Q: What is the target, and where does the antibody meet it?

A: It is a DUF4440 domain-containing protein from Syntrophoarchaeum, possibly a single domain of a longer chain. The site is mainly helical, with neighbouring loops and strands, and mixes small and nonpolar side chains with glutamates and lysines. The structures described here, and every gain, loss or tie, are computational estimates rather than measurements.

Q: The design is an antibody Fv, and these are the starting sequences.

Target: MGLSARETLERHAKAAIEGDMDTVLKDLTPEIAENIGPVAEALAKIKPTSFEIMEEVKEGDRYIFKYRYIGSEGDLKLKTTWELQGDQWKVVAAEPL

Starting Fv: VH: EVQLVQSGAEVKKPGESLRISCKGSGYSITTDFVEWVRQMPGKGLEWMGDIIPLLDVITYSPSFQGHVTISADKSISTAYLQWSSLKASDTAMYYCARKRYGREGFSIYWGQGTLVTVSS VL: DIVMTQTPLSLPVTPGEPASISCKSSQSLLSIWLGDPLLTWYLQKPGQSPQLLIYWASDRASGVPDRFSGSGSGTDFTLKISRVEAEDVGVYYCQNSNNLPYTFGQGTKLEIK

In silico complex, binder last:
């Protein structure tokens, strides 16, 4: 049984918190993955310990999440758009808040 | 090649305000992050803080927290360092540095420095 | 605050001979997000802005001669110059980029004897 979009986001964010960047990259389309550098550096800086979903919106077949990583050195807030591609949800758009 | 150009030298009095700038030339600095570094006369390098303009993430060294403000204007690829009230001990060279993570590896570019002189 | 300790602080060298500079961190600089020690080496030549030599402990920046090498992991790092040249004169700094605040070492002044 496949994960929901929300469950996939939660796994994605937990992987980022744990430093499992291989799992993080697998949830991204190639286009989005090319731009992960600034986000990876921000994660390294804030050293997140938790994650919070602030907003979930379904638009057609897409899910849009606003969420934040919470660390001892700061927050990182993101808006990501997810599409089901095959049997996996993928980030197809990403932007900071 | 990308170049960082800092604003010119400043001569100020204690209590005056000042904003100095660091402008990226070529590609926008708003996709990376910019550090500010102080070097007092005859002394070593001191990290003051940084900004990731794309993500609006700003961090200060505890030594400078509350004394300076770091900001950026993404529309003109410029980062700023600002004092609301200068002290004589702020006399120093101030550098900006741009860190970039790219396909061809990691790089850091330094501005030419801005000399700030604060004297009665 | 993380302390970065460089030794020696002054390093007179005869041209053509090797040089070695130590940088020790009070905390580990290994990043689980970037997978490398976030230790950077700079050279500041007289009257110039600092320039990048080595990033992530051991990676040589573009255009830096191969006589410069960096090594170390965790807390103990070394910059080596296999054969010092006159153009290598200046102050060498290490910087922690893993643990806030991103402190520099005190600097090592390399001079030609």
């Amino acid at each position: 049984m496949g994960l929901s979009a929300r469950e996939t986001l939660e796994r994605h964010a937990k992987a980022a918190i744990e430093g499992d960047m291989d799992t993080v990259l697998k949830d991204l389309t190639p286009e989005i993955a090319e731009n992960i550098g600034p986000v990876a550096e921000a994660l390294a800086k804030i050293k997140p310990t938790s994650f919070e979903i602030m907003e979930e919106v379904k638009e057609g077949d897409r899910y849009i999440f606003k969420y934040r990583y919470i660390g001892s050195e700061g927050d990182l807030k993101l808006k990501t758009t997810w599409e089901l591609q095959g049997d996996q949800w993928k980030v197809v758009a990403a932007e900071p808040l | 090649e990308v170049q960082l150009v800092q604003s010119g030298a400043e001569v100020k009095k204690p209590g005056e305000s000042l904003r100095i700038s660091c402008k990226g030339s070529g590609y926008s600095i708003t996709t990376d992050f910019v550090e500010w570094v102080r070097q007092m006369p005859g002394k070593g390098l001191e990290w003051m803080g940084d900004i990731i303009p794309l993500l609006d993430v700003i961090t200060y060294s505890p030594s400078f927290q509350g004394h300076v403000t770091i900001s950026a204007d993404k529309s003109i690829s410029t980062a700023y360092l600002q004092w609301s009230s200068l002290k004589a001990s702020d006399t120093a060279m101030y550098y900006c540095a741009r860190k970039r993570y790219g396909r061809e590896g990691f790089s850091i570019y330094w501005g030419q420095g801005t000399l700030v002189t604060v004297s009665s | 605050d993380i302390v970065m300790t460089q030794t020696p602080l002054s390093l007179p060298v005869t041209p053509g001979e090797p040089a070695s500079i130590s940088c020790k961190s009070s905390q580990s600089l290994l990043s689980i997000w970037l997978g490398d020690p976030l230790l950077t080496w700079y050279l500041q030549k007289p009257g110039q802005s600092p320039q990048l030599l080595i990033y992530w402990a051991s990676d040589r920046a573009s255009g830096v001669p191969d006589r410069f090498s960096g090594s170390g992991s965790g807390t103990d790092f070394t910059l080596k110059i296999s054969r010092v040249e006159a153009e290598d004169v200046g102050v060498y700094y290490c910087q922690n980029s893993n643990n806030l605040p991103y402190t520099f070492g005190q600097g090592t002044k390399l001079e030609i004897k």

How do they fit together?

A: Numbering runs sequentially along each chain. Antibody residues carry VH or VL, and unlabelled residues are the target's. The heavy-chain loops meet the helix around E41 and K45 and reach the strand residues L76 and P96. The light-chain loops cover the area around G19, A44 and K47.

Q: What happens with VH L54I+VL W33L?

A: The pair is predicted to destabilize the complex severely, and no reliable pose emerges. VH L54 in CDR-H2 rests on P96. VL W33 in CDR-L1 hydrogen-bonds to the A16 backbone and lies against G19, L43, A44, K47 and P48. Leucine has neither the broad ring nor its NH donor, a likely cause, though the two substitutions are not separated.

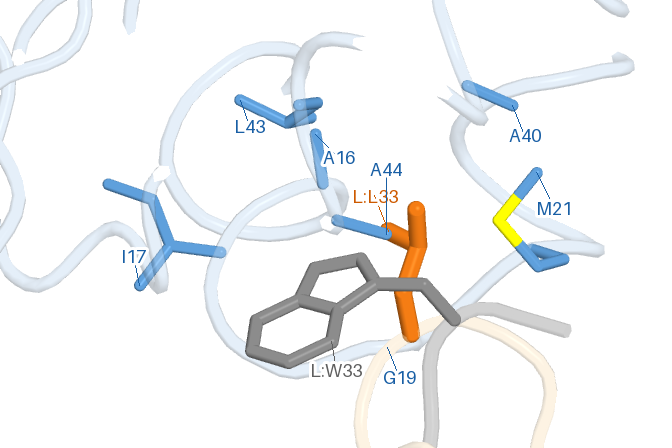
VL W33L is shown near A16, L43 and A44, with the old side chain gray, the new one orange and target residues blue. Here and below, any dashes link polar atoms that lie close in one sampled model; a bond that most other predictions lack is treated as absent in the text.

Q: And VL W33F+VL N98V?

A: This mutant comes out far behind the starting design in the prediction, with no trustworthy placement. Phenylalanine stays aromatic but cannot donate the hydrogen bond to A16. VL N98, in CDR-L3, makes a backbone hydrogen bond with K47, which valine might disturb. Either substitution could be responsible.

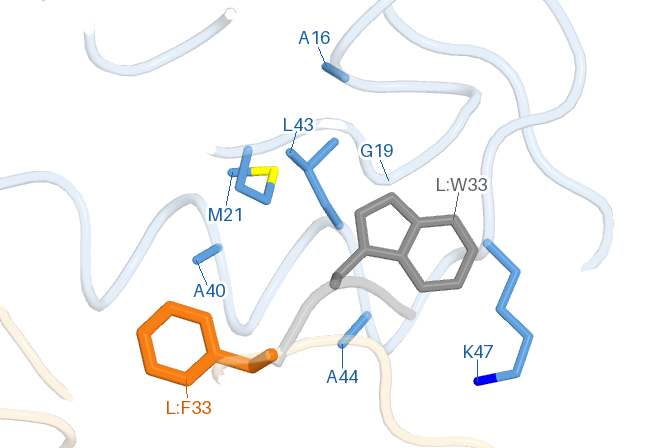
VL W33F is laid onto the earlier design's pose, beside A16, L43, A44 and K47.

Q: How does VH Y101D+VL S31L fare?

A: It is predicted to be highly damaging, and its pose is uncertain. VH Y101 in CDR-H3 lies against G37 and E41, while VL S31 only grazes A44. Aspartate removes the ring and would bring negative charge toward a glutamate, a plausible problem, although the bulkier leucine may contribute.

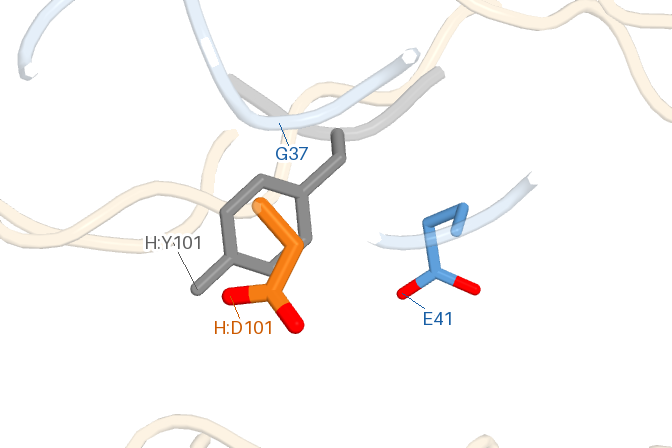
VH Y101D is shown with G37 and E41.

Q: What about VH F106L+VL P37S?

A: The modelled interaction gets stronger, and this becomes the best design so far. VH F106 in CDR-H3 only brushes E41, and neither new residue holds a steady target contact. Elsewhere, VL Y102 gains a hydrogen bond to K45 and VH L54 leaves P96. The loops may settle differently, but direct contacts do not explain the gain.

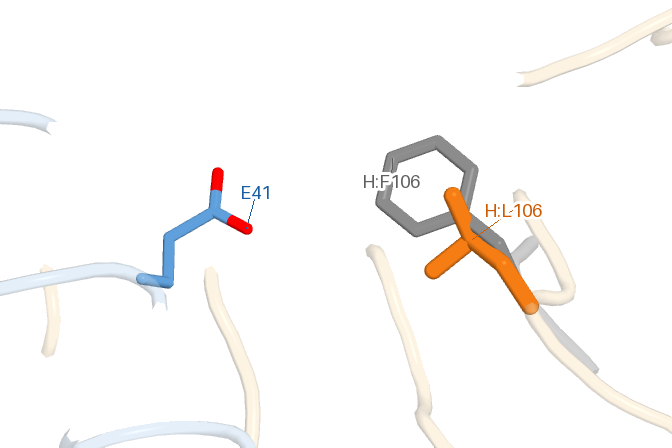
VH F106L is shown with E41.

Q: On that background, what does VL N98V do alone?

A: It is far inferior by the score. The backbone hydrogen bond with K47 disappears, and valine merely skims A44 and K47. VH L54 returns to P96, but VH K99 loses a salt bridge with E41 and VL L34 comes off A44. Valine has the same backbone groups as asparagine, so its branched side chain probably shifts the loop, with effects across the interface.

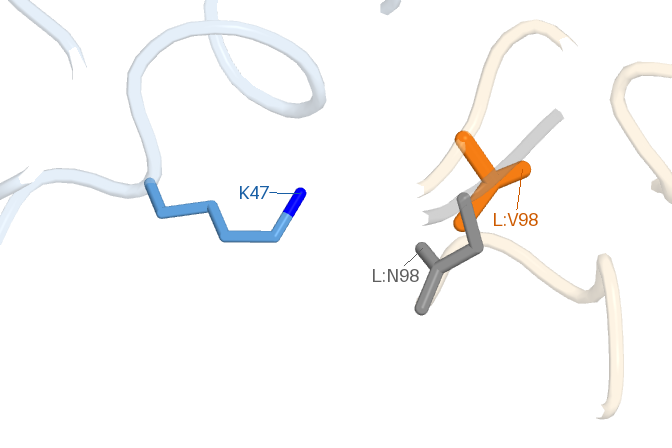
VL N98V is shown with K47.

Q: What is the effect of VH T31S?

A: It is predicted to be tolerated, with essentially no change, and is not kept. This CDR-H1 threonine lightly touches N35 and P38, and serine retains a faint contact with P38. The missing methyl group seems to matter little at the rim.

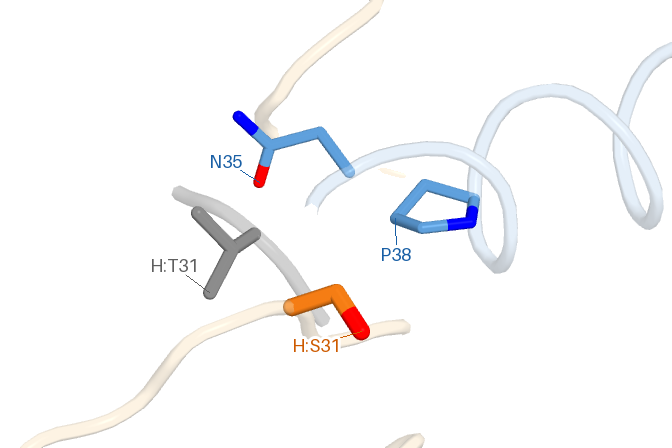
VH T31S is shown with N35 and P38.

Q: And VH I52A+VH K99Q?

A: The modelled interaction gets much weaker, with no dependable pose. VH I52 in CDR-H2 sits against A42, and VH K99 in CDR-H3 pairs with E41. Alanine removes most of a nonpolar side chain, and neutral glutamine cannot form a salt bridge. Both losses could matter, and their shares are unknown.

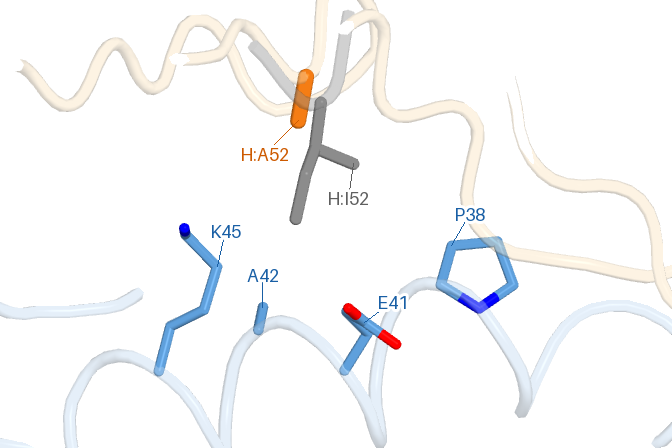
VH I52A is laid onto the earlier design's pose, with P38, E41, A42 and K45.

Q: Where does VH F33H+VH L55V land?

A: It comes out ahead in the prediction and is now the best design so far. VH F33 in CDR-H1 lies on P38 and E41; histidine gives up P38 but adds a hydrogen bond to E41. VH V55 still meets L76, as leucine does. New packing appears for VH I52 on E41, VH L54 on N35 and VH V57 on K45, while VL Y102 loses its hydrogen bond to K45. Smaller side chains may let CDR-H2 sit closer, but neither substitution can claim the credit alone.

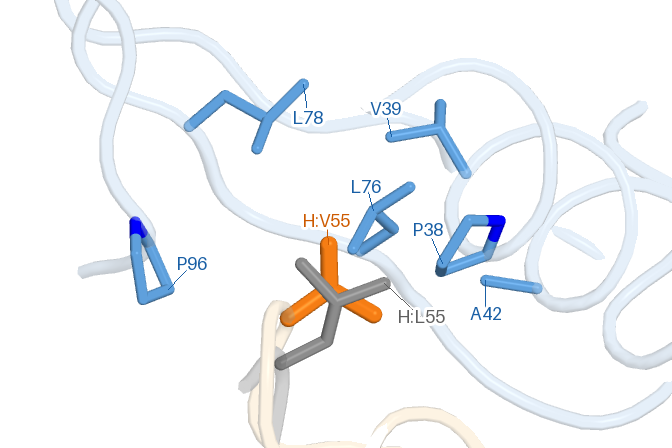
VH L55V is shown among A42, L76, L78 and P96.

Q: What follows from VH Y101F+VL I32L?

A: These are predicted to destabilize the complex greatly. In the best design so far, VH Y101 lies on G37 and E41 and hydrogen-bonds to E41, while VL I32 in CDR-L1 covers G19. Neither replacement keeps a steady contact, and VL W33 moves from K47 toward G19 and M21. The tyrosine hydroxyl, the isoleucine's shape or both may help hold the loops in place.

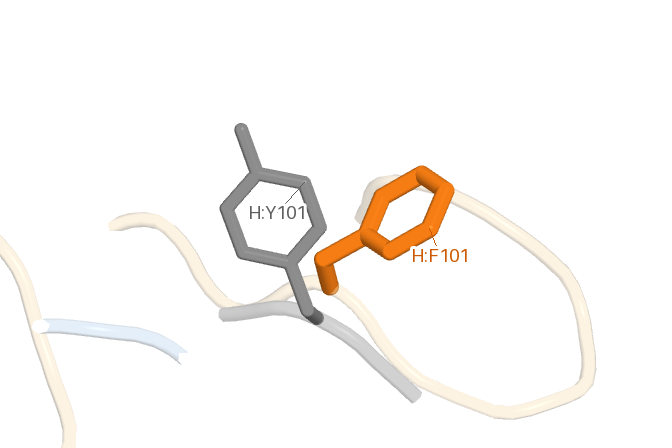
VH Y101F is shown with the old binder laid onto the new pose, and no target residue is close enough to draw.

Q: How about VH I52Y+VH T59D?

A: The mutant falls far behind in the prediction and adopts a different pose. VH I52 fits against P38, E41 and A42, and VH T59, also in CDR-H2, both touches and hydrogen-bonds to K45. Afterwards the tyrosine lies on I36, and the aspartate sits near the like charge of E34. An acid might seem suited to K45, but that pairing does not appear, perhaps because the large ring displaces the loop.

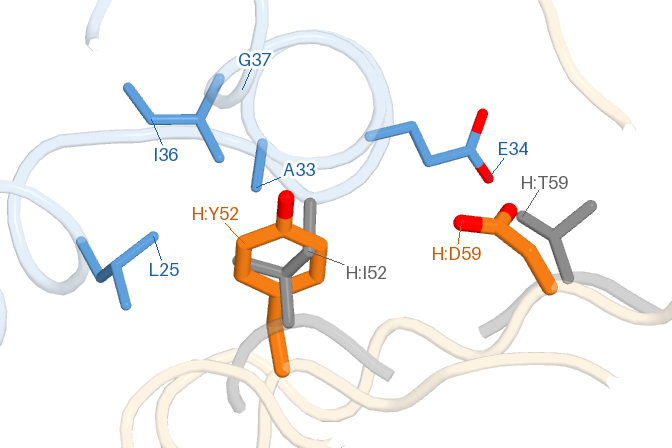
VH I52Y+VH T59D is shown with the old binder laid onto the new pose, near A33, E34, I36 and G37.

Q: What does VH H33I do?

A: It is predicted to be advantageous and is carried forward as the best design so far. Isoleucine gives up histidine's hydrogen bond to E41 but packs against both P38 and E41. VH Y101 also loses its packing on E41. A nonpolar fit to the proline ring and the glutamate's carbon chain appears to be worth more here than that hydrogen bond.

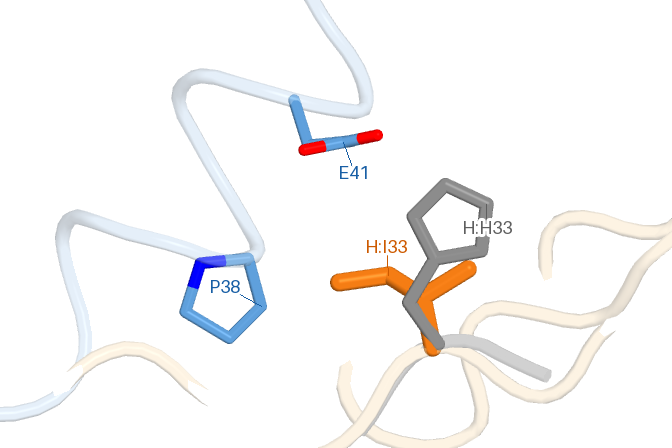
VH H33I is shown with P38 and E41.

Q: And VL L34Q+VL L100F?

A: By the score, this mutant is markedly inferior. VL L34 in CDR-L1 covers A40 and A44, whereas glutamine only brushes them and E41. VL L100 in CDR-L3 lies along K45 and E73, and phenylalanine finds no lasting contact. A polar amide probably suits the alanines poorly, and the rigid ring may not fit where leucine does, but the effects are not separated.

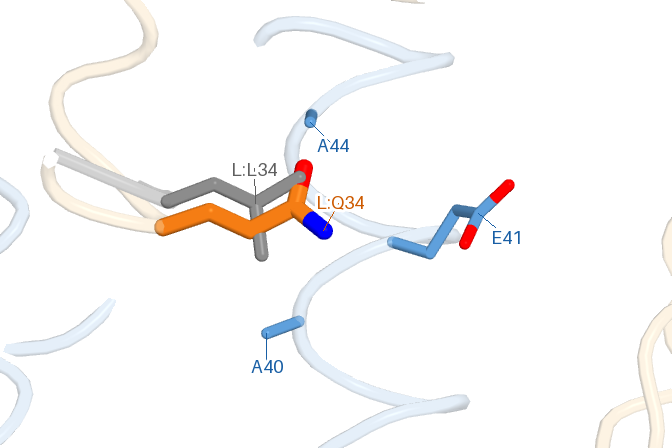
VL L34Q is shown with A40, E41 and A44.

Q: What is the result of VL W33E+VL L100Q?

A: It is predicted to be very damaging. Glutamate retains contact with A44 and P48 but loses L43, K47 and the hydrogen bond to A16, and VL I32 leaves G19. VL Q100 trades packing on K45 and E73 for a hydrogen bond to the K45 backbone, and VL Y102 also bonds to K45. These polar gains apparently cannot replace the lost contacts.

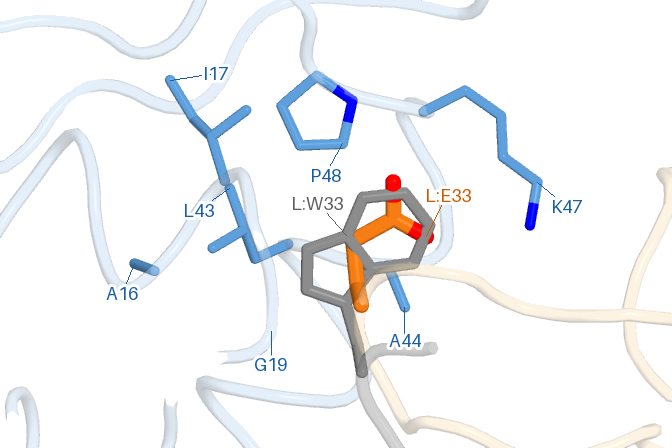
VL W33E is shown near A16, L43, A44, K47 and P48.

Q: What about VH I52Y alone?

A: The modelled interaction becomes far weaker, and no convincing pose is found. Tyrosine is therefore harmful in the prediction even without VH T59D. The space against P38, E41 and A42 probably accommodates isoleucine but not a long aromatic side chain.

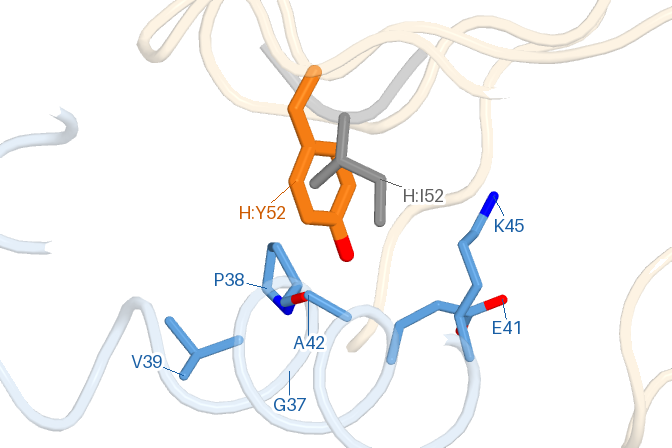
VH I52Y is laid onto the earlier design's pose, near P38, E41, A42 and K45.

Q: How does VH T31V+VH L54V compare?

A: It comes out about level in the prediction and is not adopted. VH V31 grazes N35 and P38 as threonine does, and VH V54 keeps leucine's packing on both. VH Y101 and VL L34 gain packing on E41, while VH I52 loses it and VL L34 leaves A44. These exchanges may simply cancel.

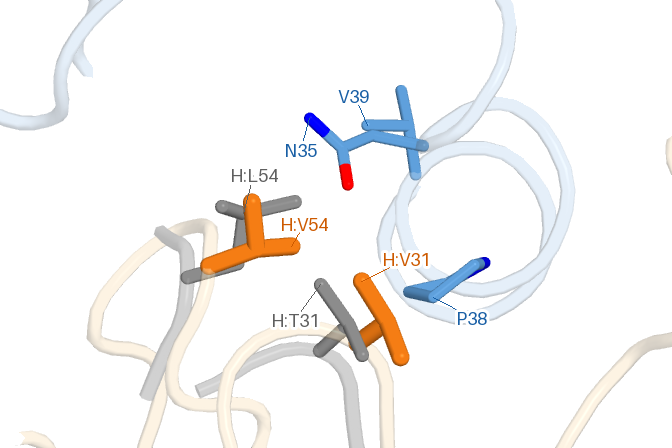
VH L54V+VH T31V is shown with N35, P38 and V39.

Q: And VH T59W+VL S31L?

A: The combination is predicted to destabilize the complex substantially. VH W59 lies on K45 and I46 but lacks threonine's hydrogen bond to K45. VL L31 loses serine's slight touch on A44. VL W33 also loses A44 and its bond to A16, and VL I32 leaves G19. Added bulk at either position may push CDR-L1 out of place.

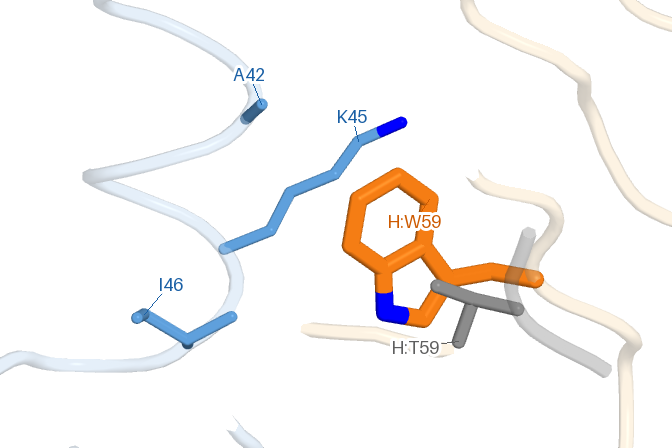
VH T59W is shown with A42, K45 and I46.

Q: Which design is best overall?

A: It is the one reached with VH H33I, which comes out far ahead of the start in the prediction and has a confidently modelled interface. Its net substitutions are VH F33I+VH L55V+VH F106L+VL P37S.

Final Fv: VH: EVQLVQSGAEVKKPGESLRISCKGSGYSITTDIVEWVRQMPGKGLEWMGDIIPLVDVITYSPSFQGHVTISADKSISTAYLQWSSLKASDTAMYYCARKRYGREGLSIYWGQGTLVTVSS VL: DIVMTQTPLSLPVTPGEPASISCKSSQSLLSIWLGDSLLTWYLQKPGQSPQLLIYWASDRASGVPDRFSGSGSGTDFTLKISRVEAEDVGVYYCQNSNNLPYTFGQGTKLEIK

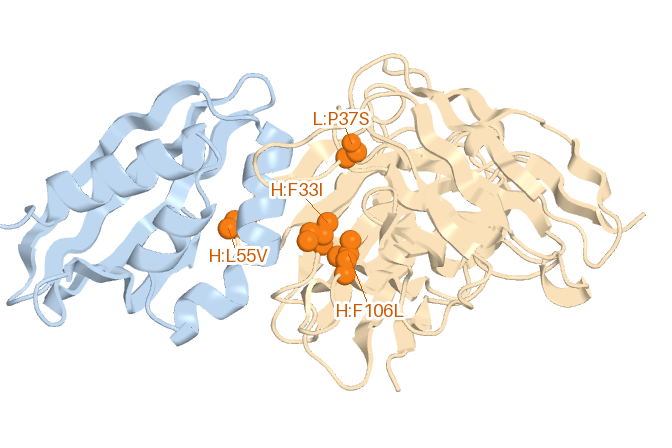
The final complex has the target in pale blue, the binder in pale orange and the side chains that differ from the start as orange spheres.

Q: What does this target want from a binder?

A: The predictions favor compact nonpolar side chains against the helix: isoleucines at VH 33 and VH 52 over P38, E41 and A42, and leucine at VL 34 over A40 and A44. The charged residues have polar partners, with VH K99 and VH Y101 meeting E41, and VH D50 and VH T59 meeting K45. VL N98 holds K47, and VL W33 offers a broad ring and a donor for the A16 backbone. VL I32, VL L100 and VH V55 cover G19, E73 and L76 respectively. Many of these preferences rest on paired substitutions, and VH D50 is never varied.

The clearest things to avoid are tyrosine at VH 52 and valine at VL 98. Every mutant that replaces VL W33, VL L100, VH T59 or VH Y101, or puts leucine at VL 31, also does poorly in the predictions, though always with a second substitution present. VH 31 and VH 54 appear to leave room for small changes.